The starting design is a 68-residue minibinder that rests its first and third helices against a virulence factor domain-containing protein from a Chloroflexota bacterium. All structures and binding outcomes described here are computed predictions, not measurements.

Target sequence: MATLTVIWWRDIPAQVLARDGRRASKVVLHPRFQVAIDKAASRAGKRAYNDYIEEWRKVARACGDDLEAEVTAESERLEAEYDKHRLAELIQSGGVADGPALPPAHDETPRPRSNGRANGPAADAAEGTPA

Starting binder: DEESDAKLLRSIKFYASQVVRMMRNGNKEAKRVYKRAMRLVGRGDYREAVDVLDEFFEAMLEKKEANQ

Computed backbone of the complex, before any changes:
């Protein structure tokens, strides 16, 4: 029986994998997810190794035999559900779905992306809004 | 198998980010694992690099659960 597993840091997904015996397929989600996890961990004061690592979790369920199709479908679903606005909310709460907004960690300004404007049509969920 | 390499490199980038965070917290094994993985990447052994990093990351998650 094949199994699909999503790897989460708190309530932010990072990776989808499917396995059936020795066969496996994996996808790391869009880079915005890793960025969101890093920012959420910083916001929540979870930068130390033990604090950070304890927030990783696995969620598994049975899936079909076409492992690549299963991983692709789940990754597309997650990327659609967790858009930039949703991730911005999760960053503010330290990665806790529907959690309260936390104070910014030390008033840090997000690093500019390559030119900062090449981030797609609407980069309005802009990080770096001071409190 | 080039698509596989692209997926492997994306995974390596993800895992490297995780391992670097552990290194910054003083984890000596993470430093050793990172150096091994980067040597493998430099040789183009992407599957082995992913295996080394994934195994370490999974082992850390399992240790976390066991140390309840």
């Amino acid at each position: 029986m094949a199994t699909l597993t999503v790897i989460w840091w708190r309530d932010i997904p990072a990776q989808v994998l499917a396995r059936d015996g020795r066969r496996a397929s994996k996808v790391v989600l869009h880079p915005r997810f890793q960025v969101a996890i890093d920012k959420a961990a910083s916001r929540a004061g979870k930068r130390a190794y033990n604090d950070y690592i304890e927030e990783w979790r696995k969620v598994a369920r049975a899936c079909g035999d076409d492992l690549e199709a299963e991983v692709t479908a789940e990754s597309e679903r997650l990327e659609a559900e967790y858009d930039k606005h949703r991730l911005a909310e999760l960053i503010q709460s330290g990665g806790v779905a529907d959690g309260p907004a936390l104070p910014p960690a030390h008033d840090e300004t997000p690093r500019p992306r390559s030119n900062g404007r090449a981030n797609g049509p609407a980069a309005d969920a802009a990080e770096g809004t001071p409190a | 198998d080039e698509e596989s390499d692209a997926k492997l490199l994306r995974s390596i980038k993800f895992y490297a980010s995780q391992v670097v965070r552990m290194m910054r917290n003083g984890n000596k094994e993470a430093k050793r694992v990172y150096k091994r993985a980067m040597r493998l990447v430099g040789r183009g052994d992407y599957r082995e690099a992913v295996d080394v990093l994934d195994e370490f990351f999974e082992a850390m998650l399992e240790k976390k659960e066991a140390n309840q």

On helix 1, the binder's F14 lies against the target's A14, V28, Q34 and W56. Binder residues Y15, S17 and Q18 hydrogen-bond to target Q15, Q34 and Y52, respectively, while binder R21 forms a salt bridge with target D38, and binder M22 and N25 lean on target Y49. On helix 3, binder D54 and E58 pair with target K26 and K58, binder M60 meets target Y49, and binder F57, L61 and K64 gather around target W56. This design is the initial baseline.

The first variant carries S17H, on helix 1, and is classed as affinity-enhancing in the prediction. Serine hydrogen-bonds only to target Q34, whereas histidine keeps that bond, rests against the same residue and also bonds to target D38. The longer polar side chain seems to span a gap that serine cannot. S17H joins the baseline.

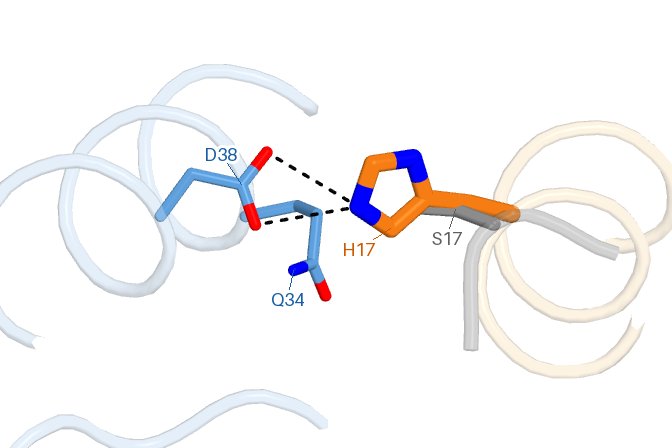
S17H beside target Q34 and D38, with the old side chain in gray, the new one in orange and target residues in blue. Here and below, any dashes link polar atoms that lie close in one sampled model; some don't hold up in repeat predictions, and the text doesn't count them.

For the M60F variant, on helix 3, we'd expect binding to be weaker than the baseline's. The methionine now sits against target I53, and phenylalanine has the same partner. The contacts do not explain the loss, though a rigid ring may settle here less easily than a flexible chain.

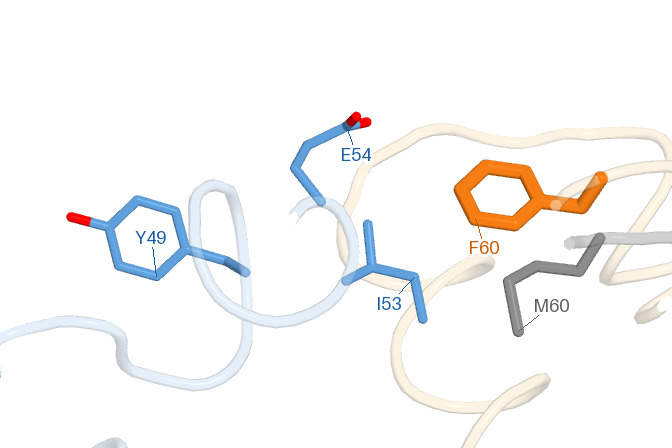
M60F with target Y49, I53 and E54.

F14P, on helix 1, is a probable impairment of binding, and a large one. Phenylalanine covers target A14, V28 and W56, but with proline the binder cannot be placed reliably. Proline removes the aromatic ring and lacks the backbone hydrogen that a helix relies on, and either could contribute.

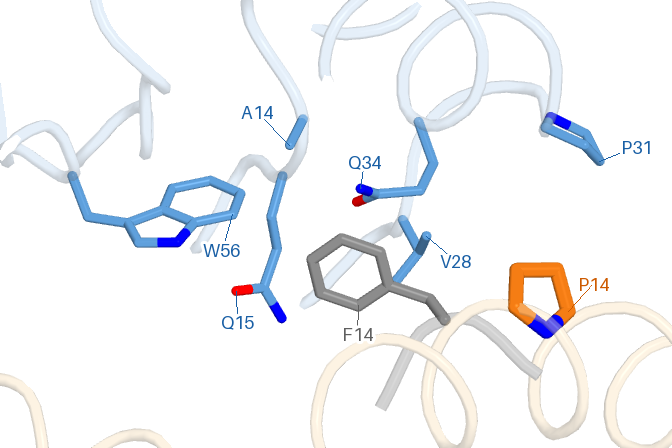
F14P laid onto the earlier design's pose, with target A14, Q15, V28, P31, Q34 and W56.

Q18I, also on helix 1, is predicted to make the binder less potent at binding than the baseline. Glutamine's hydrogen bonds to target Q34 and Y52 give way to nonpolar contact with target W56. Binder F14 gains contact with target Q34, but binder H17 loses its bond to that residue, and binder R21 loses its bond to the backbone of target R47. The added packing apparently cannot repay a disrupted polar network.

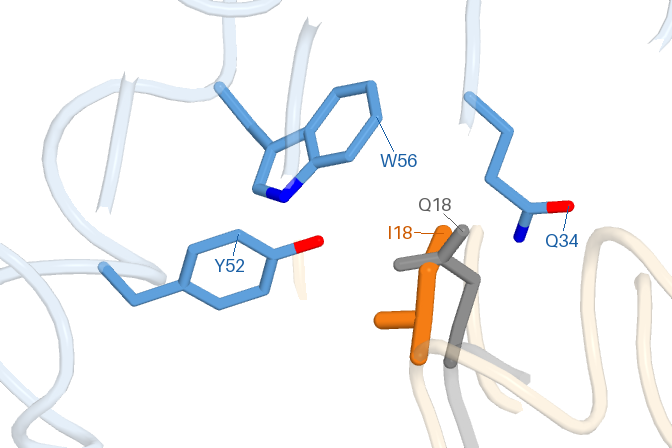
Q18I among target Q34, Y52 and W56.

Carrying E58Y on helix 3, the binder is expected to bind much like the baseline. Glutamate, which in this baseline forms a salt bridge with target K26, yields to a tyrosine that lies on target I7 and L17 and hydrogen-bonds to target Q15. The exchange looks roughly even, and E58 stays.

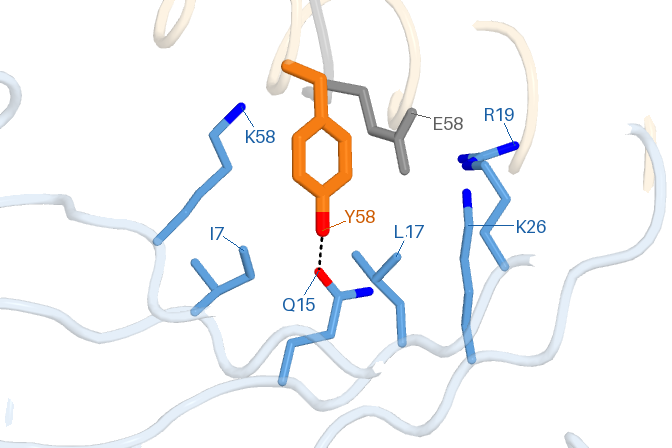
E58Y with target I7, Q15, L17, R19, K26 and K58.

L61Y, a turn further along helix 3, produces far looser predicted binding than the baseline. Leucine nestles among target I7, W56 and K58, while the tyrosine variant has no dependable modelled position on the target. The site probably lacks room for a long ring with a polar tip.

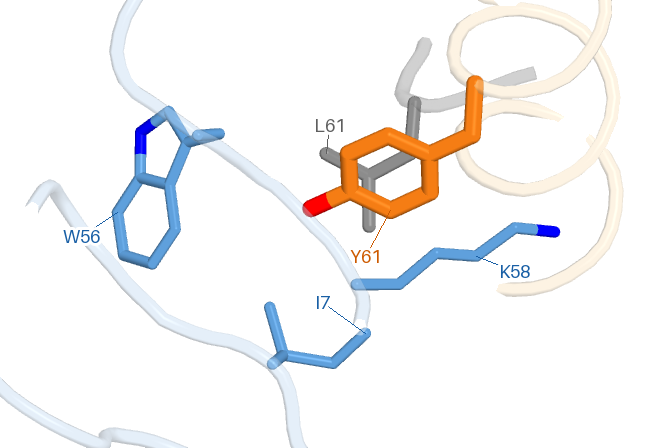
L61Y next to target I7, W56 and K58.

Back on helix 1, the H17Y variant is predicted to be affinity-reducing. Tyrosine touches target Q34 and D38 and still hydrogen-bonds to the aspartate, but histidine's bond to the glutamine is gone. Taken with the serine result, this suggests that the position rewards linking Q34 and D38 on the target more than it rewards bulk.

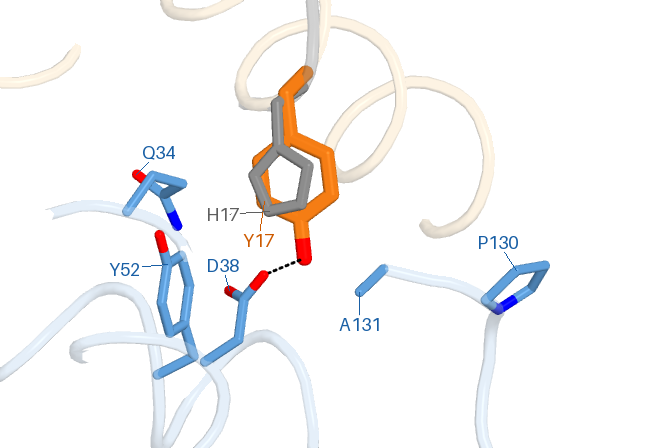
H17Y with target Q34, D38, Y52, P130 and A131.

With N25M, toward the end of helix 1, we'd expect weaker binding than the baseline's. Asparagine touches only target Y49, and methionine extends that contact to target R47 and Y52, while binder F14 picks up target Q34. However, binder R21 loses its hydrogen bond to the backbone of target R47. The longer side chain may be intruding on space that the arginine uses.

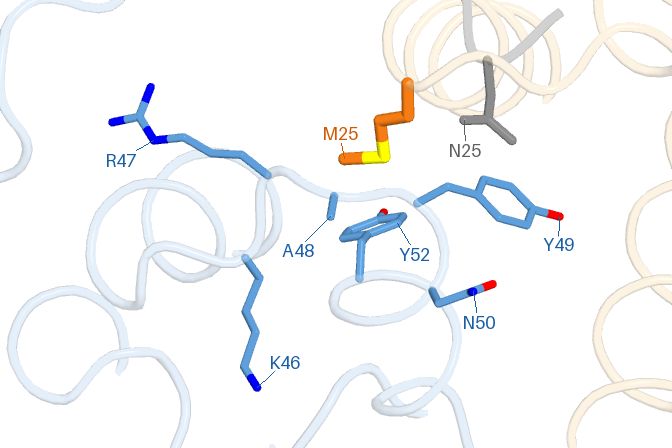
N25M alongside target K46, R47, A48, Y49, N50 and Y52.

F14Y, on helix 1, is a probable improvement in modelled binding. Tyrosine preserves the ring's contacts with target A14, V28 and W56 and adds target Q15. A hydroxyl plausibly suits the polar rim of this otherwise hydrophobic patch. The baseline now holds S17H and F14Y.

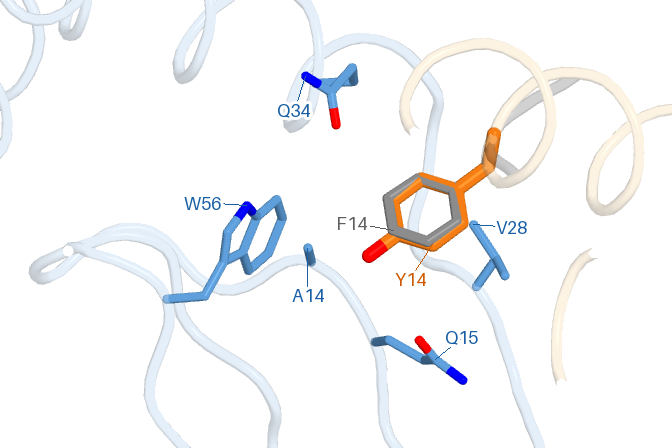
F14Y with target A14, Q15, V28, Q34 and W56.

E62D, on helix 3, is predicted to leave the binder about as potent at binding as the baseline. Glutamate only grazes target K58, whereas aspartate forms a salt bridge with it. Charge pairs open to water often contribute little, which may be the case here. The replacement is not kept.

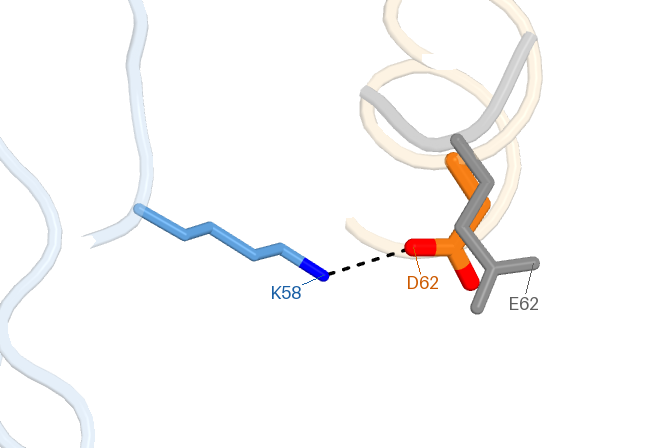
E62D beside target K58.

Carrying Q18N on helix 1, the binder is expected to bind far worse than the baseline. Glutamine hydrogen-bonds to target Q34 and Y52, but the variant gives no trustworthy complex from which to read new contacts. Asparagine offers the same amide on a chain one carbon shorter, so reach is the likely problem.

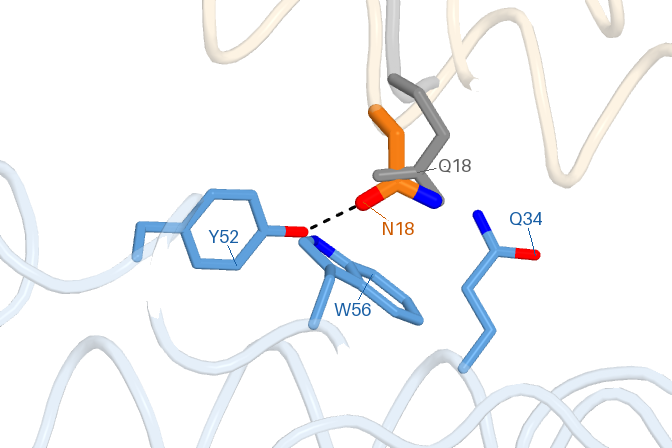
Q18N with target Q34, Y52 and W56.

F57W, on helix 3, produces much tighter predicted binding than the baseline. Phenylalanine rests on target W56 alone, while tryptophan covers target I53 as well, and binder L61 gains contact with target I7. The broader ring seems to fill out this hydrophobic surface and may seat the helix better. F57W is carried forward with S17H and F14Y.

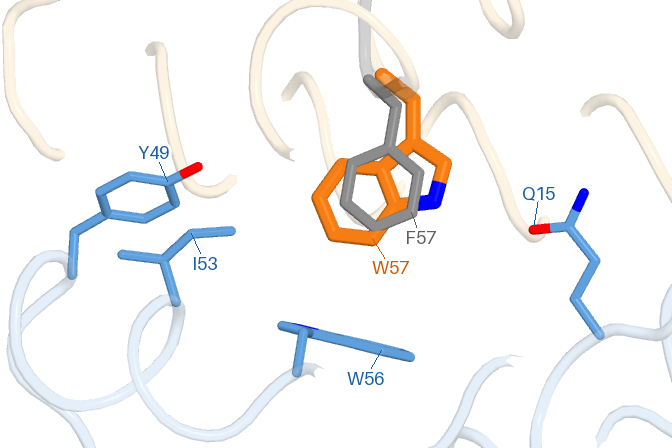
F57W among target Q15, Y49, I53 and W56.

The N25L variant, on helix 1, is classed as strongly affinity-reducing in the prediction. Like methionine, leucine spreads from target Y49 onto target R47 and Y52, and again binder R21 loses its backbone bond to target R47. The recurrence suggests that larger hydrophobic groups here disturb the arginine, although the contacts do not show why the penalty is steeper this time.

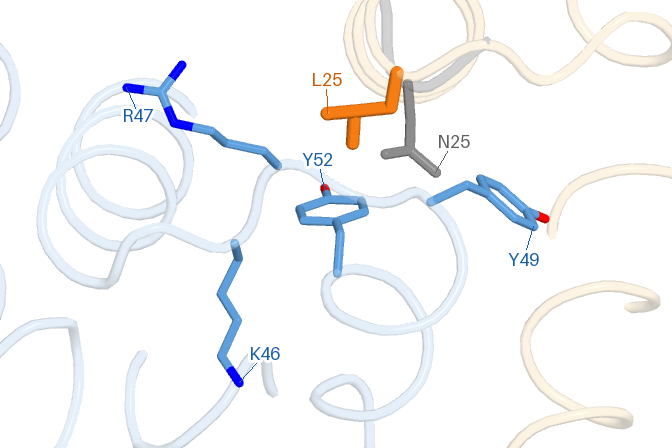
N25L with the old binder laid onto the new pose, showing target K46, R47, Y49 and Y52.

For the G44R variant, in a binder loop, we'd expect binding on par with the baseline's. Neither glycine nor arginine makes lasting contact with the target, so the added charge presumably has nothing to act on. G44 stays.

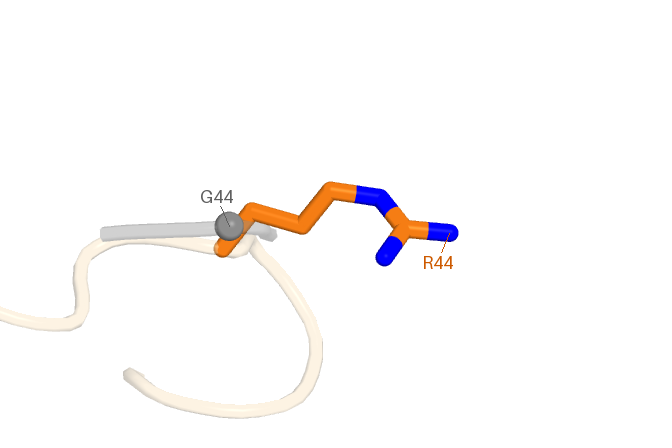
G44R, with no target residue near enough to be drawn.

Q18N, now made on the baseline that includes F57W, is a probable severe impairment of binding. This time the helix 1 asparagine is modelled with glutamine's hydrogen bonds to target Q34 and Y52 intact, but binder H17 loses its own bond to target Q34. The shorter side chain may reach its partners only by distorting the surrounding network.

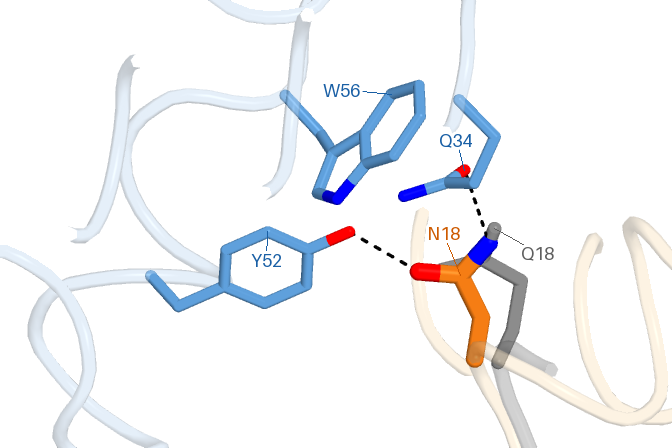
Q18N beside target Q34, Y52 and W56.

E62D, repeated on helix 3 of this same baseline, produces roughly equivalent predicted binding. Glutamate has no persistent partner here, and aspartate again pairs with target K58. As before, the salt bridge appears to add little, and E62 stays.

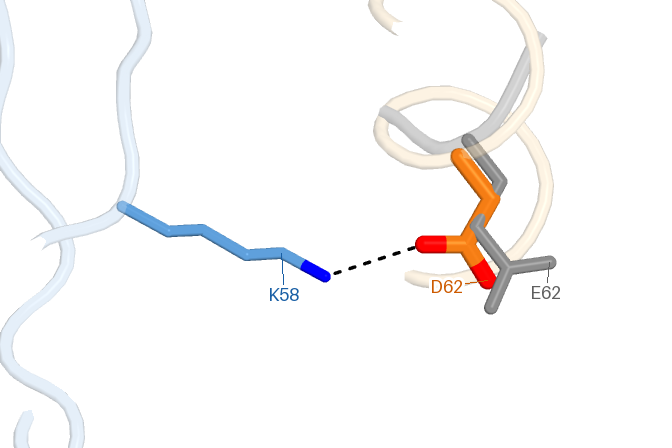
E62D with target K58.

The best design overall combines F14Y, S17H and F57W. It is predicted to bind far better than the starting design, and its interface is modelled with confidence.

Final binder: DEESDAKLLRSIKYYAHQVVRMMRNGNKEAKRVYKRAMRLVGRGDYREAVDVLDEFWEAMLEKKEANQ

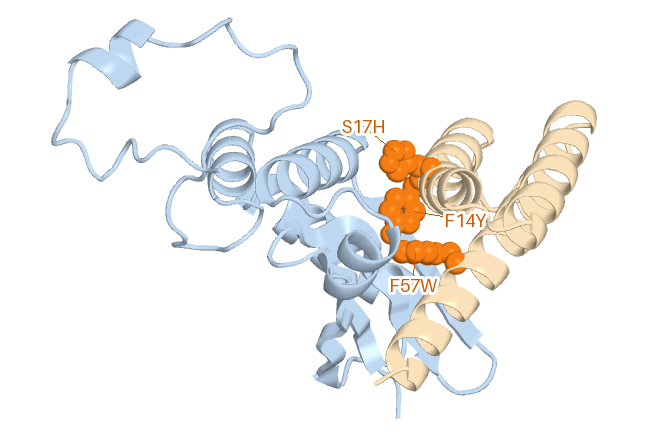
The whole final complex, with the target in pale blue, the binder in pale orange and the side chains from F14Y, S17H and F57W as orange spheres.

Against this target, the predictions favor well-fitted hydrophobic packing around target W56 beside a closely spaced polar network. Binder position 14 does best with an aromatic ring, especially tyrosine, which in the final complex also hydrogen-bonds to target Q15. Tryptophan at binder position 57 covers target I53 and W56, with leucine at 61 fitting alongside. On the polar side, the binder's preferred residues are histidine at 17, linking target Q34 and D38, and glutamine at 18, reaching target Q34 and Y52. Binder R21, never itself replaced, holds target D38 and the backbone of target R47, and each variant that loses that backbone bond fares worse.

The predictions argue against giving the binder proline at 14, tyrosine at 17 or 61, phenylalanine at 60, a shorter or nonpolar side chain at 18, or a larger hydrophobic one in place of asparagine at 25. The replacements tried at 44, 58 and 62 make little difference. Added contact alone is a poor guide: the favored replacements all extend a side chain's reach while preserving its existing contacts and its neighbors' hydrogen bonds.